Fitting a Nanobody to a Mixed Helix-and-Strand Surface on a Resolvase Domain

The target is the N-terminal domain of a resolvase from Ruminococcus, a member of a family of enzymes that cut and rejoin DNA. The binder is a nanobody, which reaches its target mainly through three loops, CDR1, CDR2 and CDR3. The chemical problem is a patchwork surface. A helix offers lysines and small polar residues, a neighbouring strand offers greasy side chains and open backbone, and a polar loop lies close by. A good binder must bury its greasy groups on the greasy spots, satisfy the exposed backbone, and avoid stranding charge. The structures are all modelled and the verdicts on binding are computed from them; no experiment stands behind either.

Target sequence: MAKQTTYNVGIYVRLSQEDERAGESLSIENQKKMLTEYVSKQEGWNLIEICEDDGYSGTSFDRPGIKQILDDAKSGKINLILCKDLSRFGRNYIEVGQYIDYIFPSFNIRFIALSDNVDTLDRNSSAMDLI
Starting binder sequence: QVQLVEYGGGSVQAGGYLRLSCVASGSSFIVLNMGWYRQAPGKERELVASIFLNGNANYADSVKGRFTISRDNAKNTVYLQMNSLKPEDTAVYYCAARVHLSGSTDYWGQGTQVTVSS

Predicted structure:
Amino acid sequence: MAKQTTYNVGIYVRLSQEDERAGESLSIENQKKMLTEYVSKQEGWNLIEICEDDGYSGTSFDRPGIKQILDDAKSGKINLILCKDLSRFGRNYIEVGQYIDYIFPSFNIRFIALSDNVDTLDRNSSAMDLI
Amino acid sequence: QVQLVEYGGGSVQAGGYLRLSCVASGSSFIVLNMGWYRQAPGKERELVASIFLNGNANYADSVKGRFTISRDNAKNTVYLQMNSLKPEDTAVYYCAARVHLSGSTDYWGQGTQVTVSS
């Protein structure tokens, strides 16, 4: 048996206008539905907030939803960030790698991108290895 | 917008039981946390119990072992089973919810009276 750890969870969702026109990305509502259902089934995971950036590109971290969830993670309001996949979190592979491999571990923040099978608690899943 | 409606209040003798329910309704919302607060005449509103989306619950010390909170996520409903009721439990009971629409907002019900006679 693994020891159960309590997590204060923040969900992050994003969709750009380009994503909507392409039609391949889940809508904001469907991302929230999928991720909240996932969290609701995890023992010890308390959903604290959902942060969203609707109509924003992932090419920079100058987005209000991402800034909010990162600030809350650094302050300790949350200690787990959950998103659908890495491209929701960011599209600049250098910045994403810095968060996944260095920044999140240094603040004891667990990061999960479900569709990419990224989970920073699992030491075998590095963003640099997956990109 | 989100509306919370409480059900199940009433009068009961000490040692009795009541079950409250609260239904959240609206469009395009997610309930992050739901709970019950109470306010007796001349007193501050106090938390009774709260419950997260995953079912993790918190209770005020004064009700532990006597009250049980639960939620049905499919119905956006929270329940409070109140056993071994005491006159000190007499209060207006309010449902409260932290809800995500596009940001986080707290909603409150109108309250339901619970009266426990000795």

In the starting model, the binder's I30 and L32 (CDR1) and F52 and L53 (CDR2) supply the greasy contacts. They meet target residues K32, T36 and S40 on the helix side and N46, L47, I48 and I50 on the strand side. The binder's N54 and N56 (CDR2) and H100 (CDR3) add hydrogen bonds. Each candidate below is compared with the parent sequence, meaning the best design up to that point.

1. The first candidate carries one mutation in CDR1, L32I. Here is the deal with this variant: it is predicted to bind the target better, and it becomes the parent sequence. The old leucine sits against the target's L47 and I50; the isoleucine keeps L47 and touches I48 instead of I50. Both side chains are greasy and equal in size, so the gain may come from a better fit of the branched shape, though the contacts alone do not prove it.

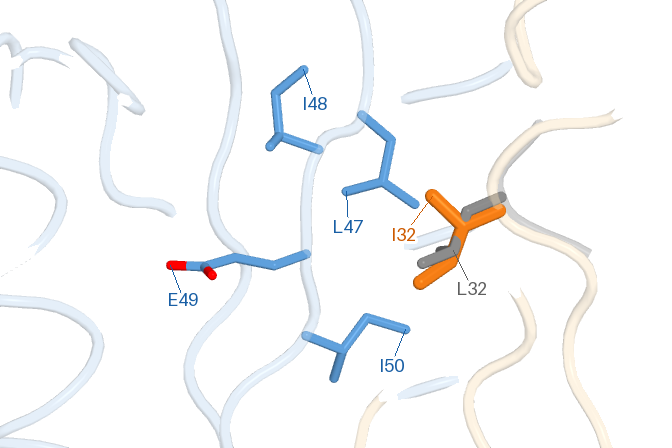
L32I in CDR1, with the old side chain in gray, the new one in orange, and target residues L47, I48, E49 and I50 in blue. In every panel, a dashed line is a polar contact in that particular model; some don't hold up in repeat predictions, and the text doesn't count them.

2. The next candidate changes CDR3 with S104N. It is the S104N variant whose binding is assessed here, and that binding is predicted to be stronger than the parent's, so the mutation is kept. S104 has no steady contact with the target. N104 rests against E49 and hydrogen-bonds to the backbone of I50, while the binder's I32 also gains contact with E49. The likely reason is that asparagine's longer, polar side chain can reach what serine cannot. One blemish appears: the binder's R98 now lies near the target's K77, and both are positive.

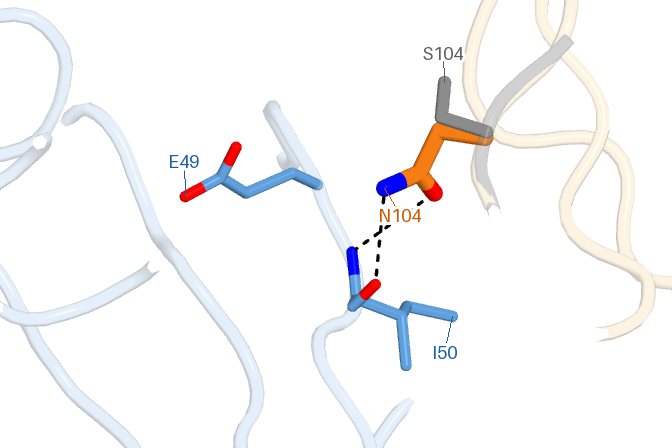
S104N in CDR3, beside target residues E49 and I50.

3. This candidate combines N54D + R98K + H100Q. As for this trio, the binder ends up with far worse predicted binding, and the parent sequence stands. In the parent, N54 touches S40 and hydrogen-bonds to N46 and to the backbone of Q42 and W45. H100 touches K32 and I50, with hydrogen bonds to E52 and the backbone of I50, and R98 merely sits near K77. The variant gives no reliable model, so its new contacts are unknown. Trading N54's neutral amide for a negative charge may disturb that hydrogen-bond network, but the three mutations cannot be separated.

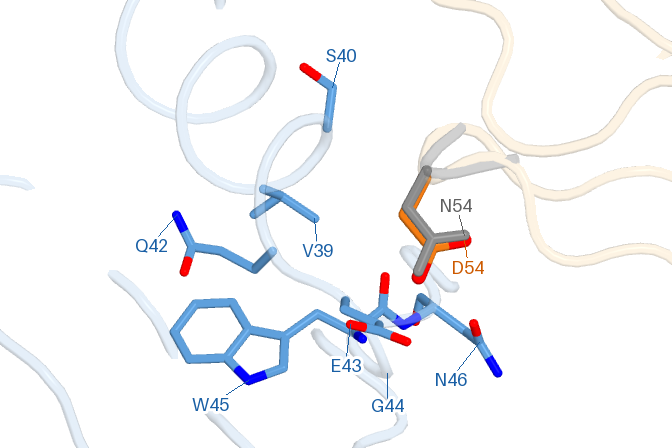
N54D laid onto the earlier design's pose, near target residues S40, Q42, W45 and N46.

4. Here the mutations are L53T + N54Y + N104F, two in CDR2 and one in CDR3. Regarding the target, this variant is predicted to be a far worse binder than the parent, which is retained. The parent's L53 covers T36, S40 and L47, N54 holds its hydrogen bonds, and N104 bonds to the backbone of I50. No trustworthy pose emerges for the replacements. Tyrosine and phenylalanine are much bulkier than asparagine and may not fit in its place, but this candidate cannot say which mutation does the damage.

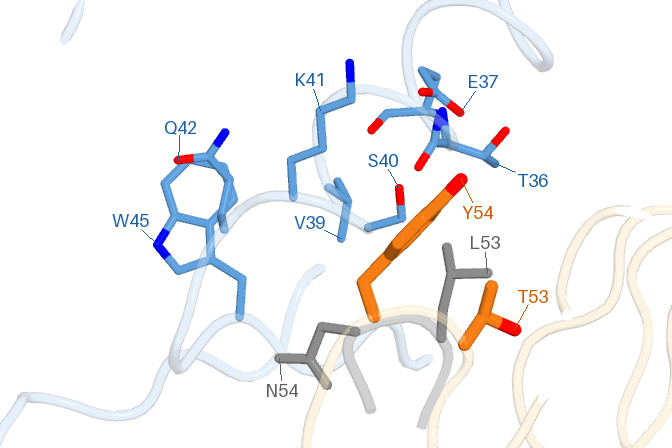
L53T and N54Y laid onto the earlier design's pose, near target residues T36, S40, Q42 and W45.

5. Now N54Y is tried alone. With it, the binder is expected to bind far less tightly, so it is not carried forward. This isolates one part of the previous trio: N54Y is enough for a large predicted loss, whatever L53T and N104F contribute. The asparagine it removes touches S40 and hydrogen-bonds to N46 and to the backbone of Q42 and W45. The tyrosine cannot be placed with confidence, and its large ring is probably a poor substitute for a compact amide.

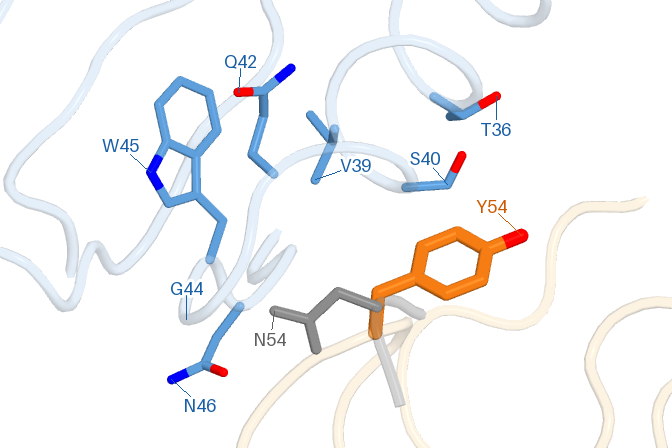
N54Y in CDR2, near target residues S40, Q42, W45 and N46.

6. In CDR3, the candidate is L101F. The story with this variant is short: it is predicted to bind about the same, and the parent sequence is unchanged. Residue 101 meets the target through its own backbone, which hydrogen-bonds to K32. That bond is present before and after. Since the side chain makes no recorded contact, exchanging one greasy group for a larger one plausibly matters little.

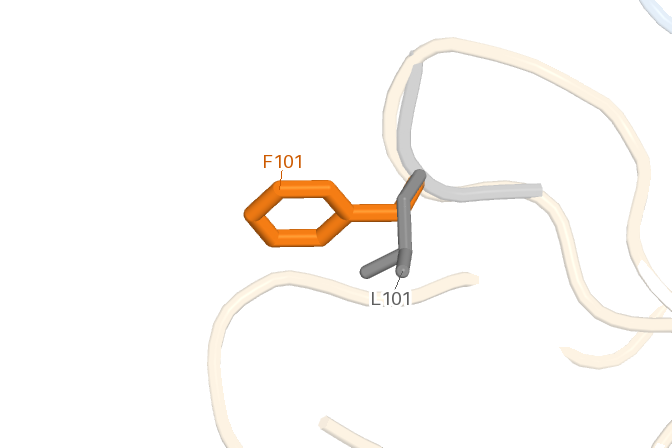
L101F in CDR3, where no target residue lies close enough to the side chain to be drawn.

7. Back in CDR2, the candidate is L53I. Its predicted binding is on par with that of the parent, so the leucine stays for now. L53 lies over T36, S40 and L47; I53 keeps S40 and L47 but loses T36. The two side chains are equally greasy and equal in size, which may be why the lost contact costs so little.

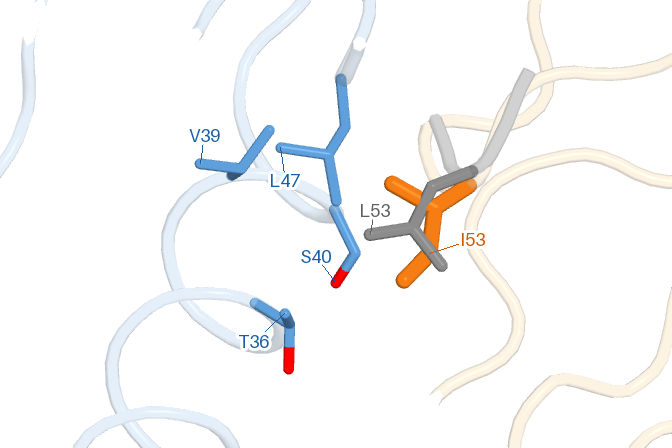
L53I in CDR2, near target residues T36, V39, S40 and L47.

8. This candidate makes a single change in CDR1, I32P. As for I32P, the binder ends up with far worse predicted binding and the mutation is dropped. I32 touches L47, I48 and E49, whereas P32 touches L47 and I50. The whole pose shifts: the binder's F29 gains contact with E29, K32 and T36 of the target, while I30 loses K32 and I50, and L53 loses T36. Proline is rigid, so it may force the loop into another shape, and the new contacts do not make up for it.

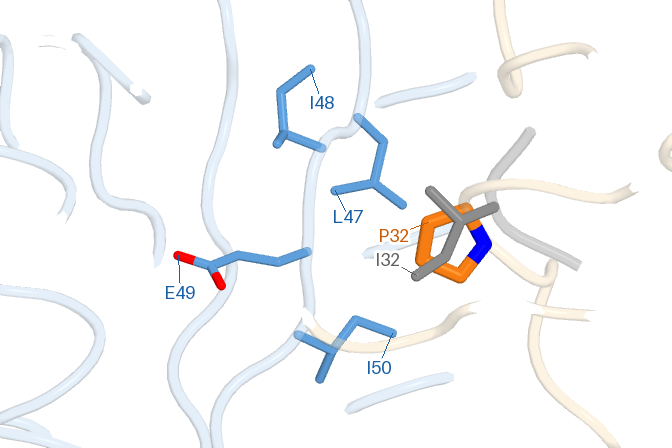
I32P in CDR1, near target residues L47, I48, E49 and I50.

9. The candidate here is I32F + L53R + L101F. Against this target it is predicted to be a far worse binder than the parent, which remains in place. I32 and L53 both cover greasy L47 in the parent, while L101 offers only its backbone bond to K32. The model of the variant is too uncertain to show what replaces them. L101F is neutral when tried alone, so suspicion falls on the other two or on the combination. An arginine at 53 would put a charge where a greasy group was buried, a plausible but unproven cause.

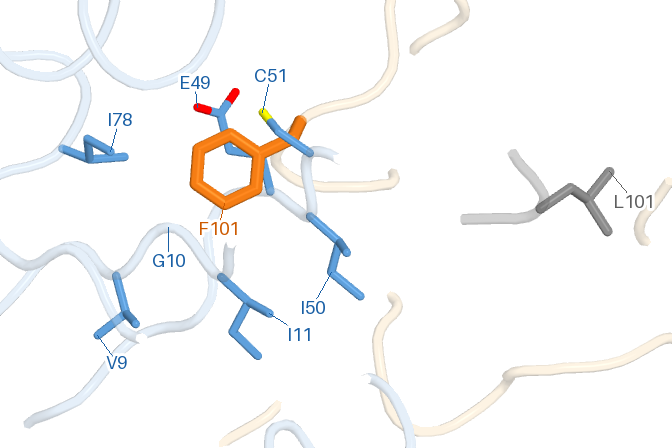
L101F laid onto the earlier design's pose, with target residues E49, I50 and I78 among those drawn.

10. Position 104 returns with N104R. With this mutation, the binder is expected to bind less tightly, a clear loss though not a collapse, and N104 is kept. The asparagine's contact with E49 and its hydrogen bond to the backbone of I50 both disappear. R104 instead sits near K77, positive beside positive, which probably repels. Elsewhere, I32 loses E49, N54 loses its bond to N46, and R98 is no longer close to K77.

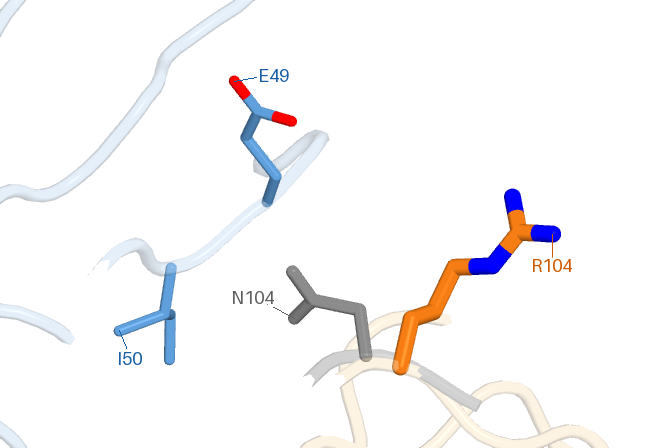
N104R in CDR3, beside target residues E49 and I50.

11. This candidate touches all three loops with I30F + L53I + H100N. What happens with this variant is that it is predicted to bind better, and all three mutations enter the parent sequence. I30 touches K32, T36 and I50; F30 gives up I50 but covers E29, K32, K33 and T36. I53 now reaches V39 as well as T36, S40 and L47. N100 loses H100's bond to E52 but gains one to K32, keeping its contact with I50 and the bond to that residue's backbone. L53I is neutral on its own in the earlier parent, so the gain may owe more to the other two, perhaps to phenylalanine's broader surface, or to all three together.

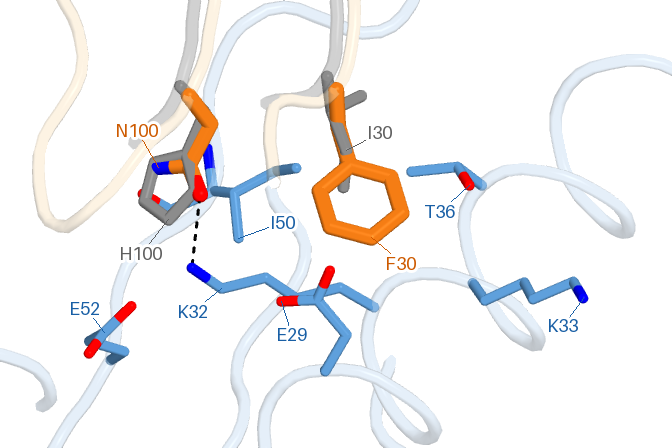
I30F and H100N, near target residues E29, K32, K33, T36, I50 and E52.

12. The updated parent is now tested with I32T + I53F + N104F. The binding assessed for this variant is predicted to be far weaker than the parent's, and nothing is carried forward. I32 had covered L47 and I48, I53 had covered T36, V39, S40 and L47, and N104 had touched E49 and bonded to the backbone of I50. The new side chains have no dependable placement. Threonine is smaller and more polar than isoleucine, so it may bury less grease, but the blame cannot be divided.

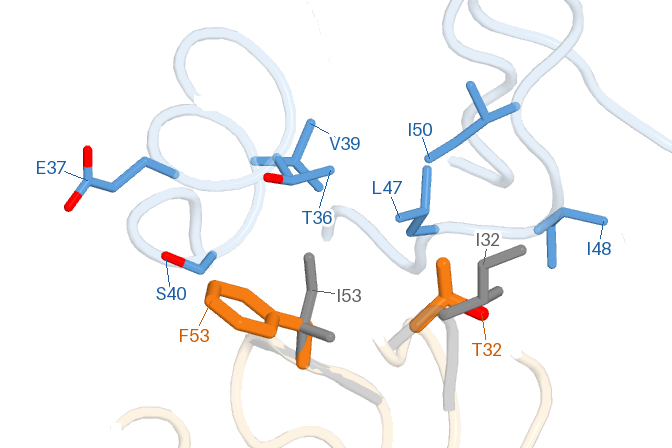
I32T and I53F laid onto the earlier design's pose, near target residues T36, V39, L47 and I48.

13. A single CDR2 mutation follows, F52L. As for F52L, the binder ends up with far worse predicted binding, and F52 stays. In the parent, the phenylalanine rests on N46; the leucine cannot be positioned reliably. Leucine is greasy but smaller and lacks the aromatic ring, which may be what this spot needs. A single contact with N46 hardly accounts for so large a drop, however.

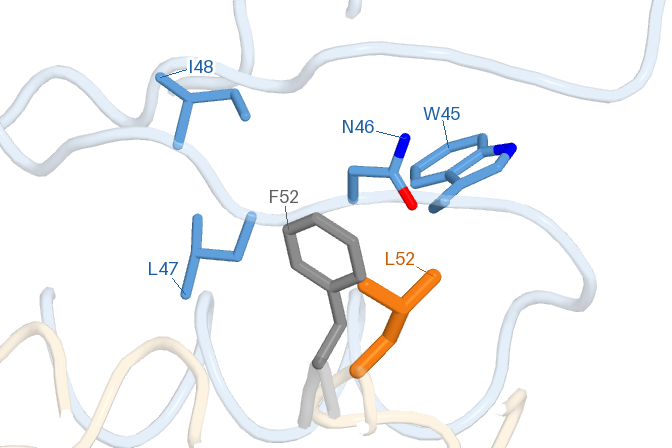
F52L in CDR2, near target residues W45, N46, L47 and I48.

14. F52L reappears here in the set F30Y + F52L + N56T. Regarding the target, the variant is predicted to be a far worse binder than the parent, so all three are dropped. Y30 bonds to the backbone of E29 and still touches K32 and K33, but not T36. L52 still touches N46, T56 loses N56's hydrogen bond to N46, and I53 loses V39. F52L alone already brings a large predicted loss, so it could account for this result, leaving F30Y and N56T unjudged.

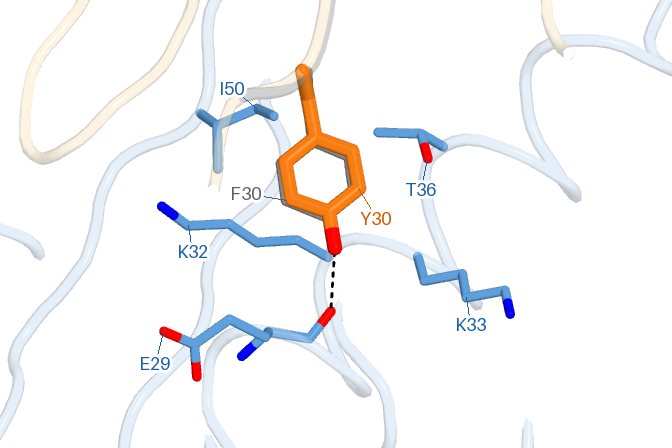
F30Y in CDR1, near target residues E29, K32, K33, T36 and I50.

15. The candidate in CDR3 is S102T. With it, the binder is expected to bind just as tightly, and the parent sequence is retained. S102 only grazes K32 and E52, and T102 only grazes E52. Both are small side chains with a hydroxyl group, so a minor effect at the edge of the interface is unsurprising.

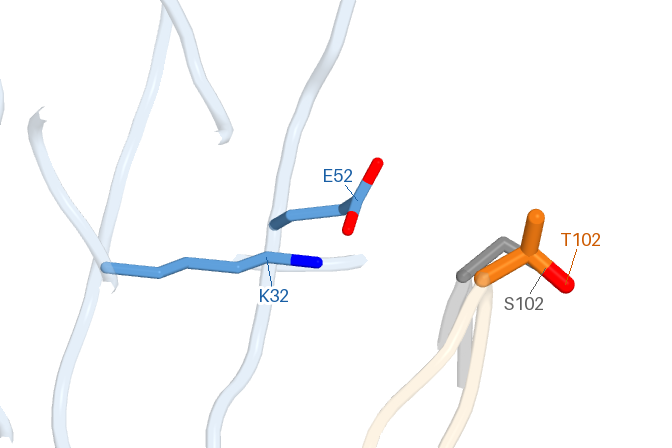
S102T in CDR3, near target residues K32 and E52.

16. The candidate is I32M + F52Y + N54R. The picture for this variant is that it is predicted to bind the target far worse, and the parent sequence stands. I32 covers L47 and I48, F52 rests on N46, and N54 touches S40 while bonding to the backbone of Q42 and W45. None of the replacements settles into a credible pose. Arginine is longer than asparagine and charged, so it may not replace those compact bonds, but the three effects cannot be told apart.

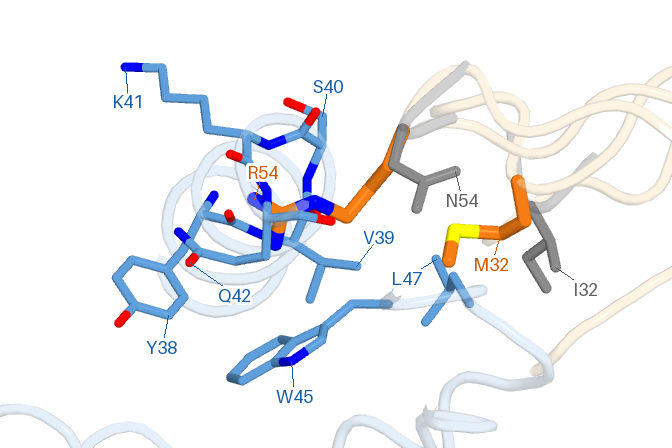
I32M and N54R laid onto the earlier design's pose, near target residues S40, Q42, W45 and L47.

The overall best is therefore the parent sequence reached with candidate 11. It carries I30F, L32I, L53I, H100N and S104N, and its predicted binding is far better than that of the starting design, with a confidently modelled interface.

Final binder sequence: QVQLVEYGGGSVQAGGYLRLSCVASGSSFFVINMGWYRQAPGKERELVASIFINGNANYADSVKGRFTISRDNAKNTVYLQMNSLKPEDTAVYYCAARVNLSGNTDYWGQGTQVTVSS

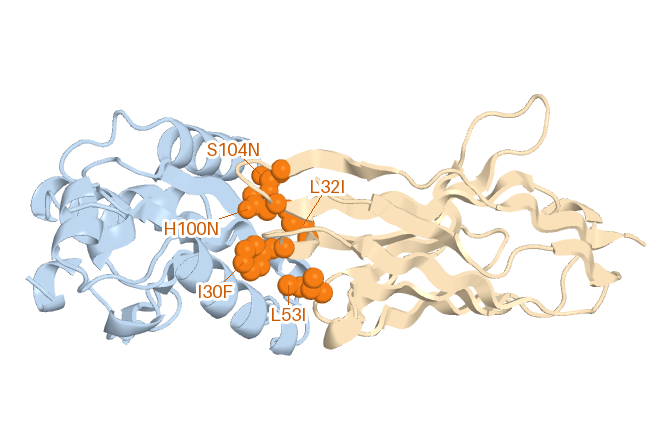
The whole final complex, with the target in pale blue, the binder in pale orange, and the side chains that differ from the start as orange spheres.

What does this target want from a binder? The predictions favor a greasy CDR1 and CDR2 over the helix and strand. Position 32 favors isoleucine against L47 and I48; proline there is costly by itself, while phenylalanine, threonine and methionine appear only in losing combinations. Position 53 accepts leucine or isoleucine. Position 52 favors phenylalanine, since leucine alone is badly tolerated. Phenylalanine at 30 looks promising over the lysine-bearing helix, but its support comes from a combination.

Between these greasy contacts, the predictions favor compact amides. Asparagine at 54 serves the backbone of Q42 and W45, and tyrosine cannot replace it. Asparagine at 104 serves the backbone of I50, improving on serine and outdoing arginine. Asparagine at 100 also suits the backbone of I50, though it too was tested only in company. Positions 101 and 102 tolerate the modest changes tried.

What to avoid, on these predictions, is bulk in place of N54, a rigid proline at 32, and added positive charge near K77. Charge at 53 or 54 is also suspect, though it was seen only alongside other mutations.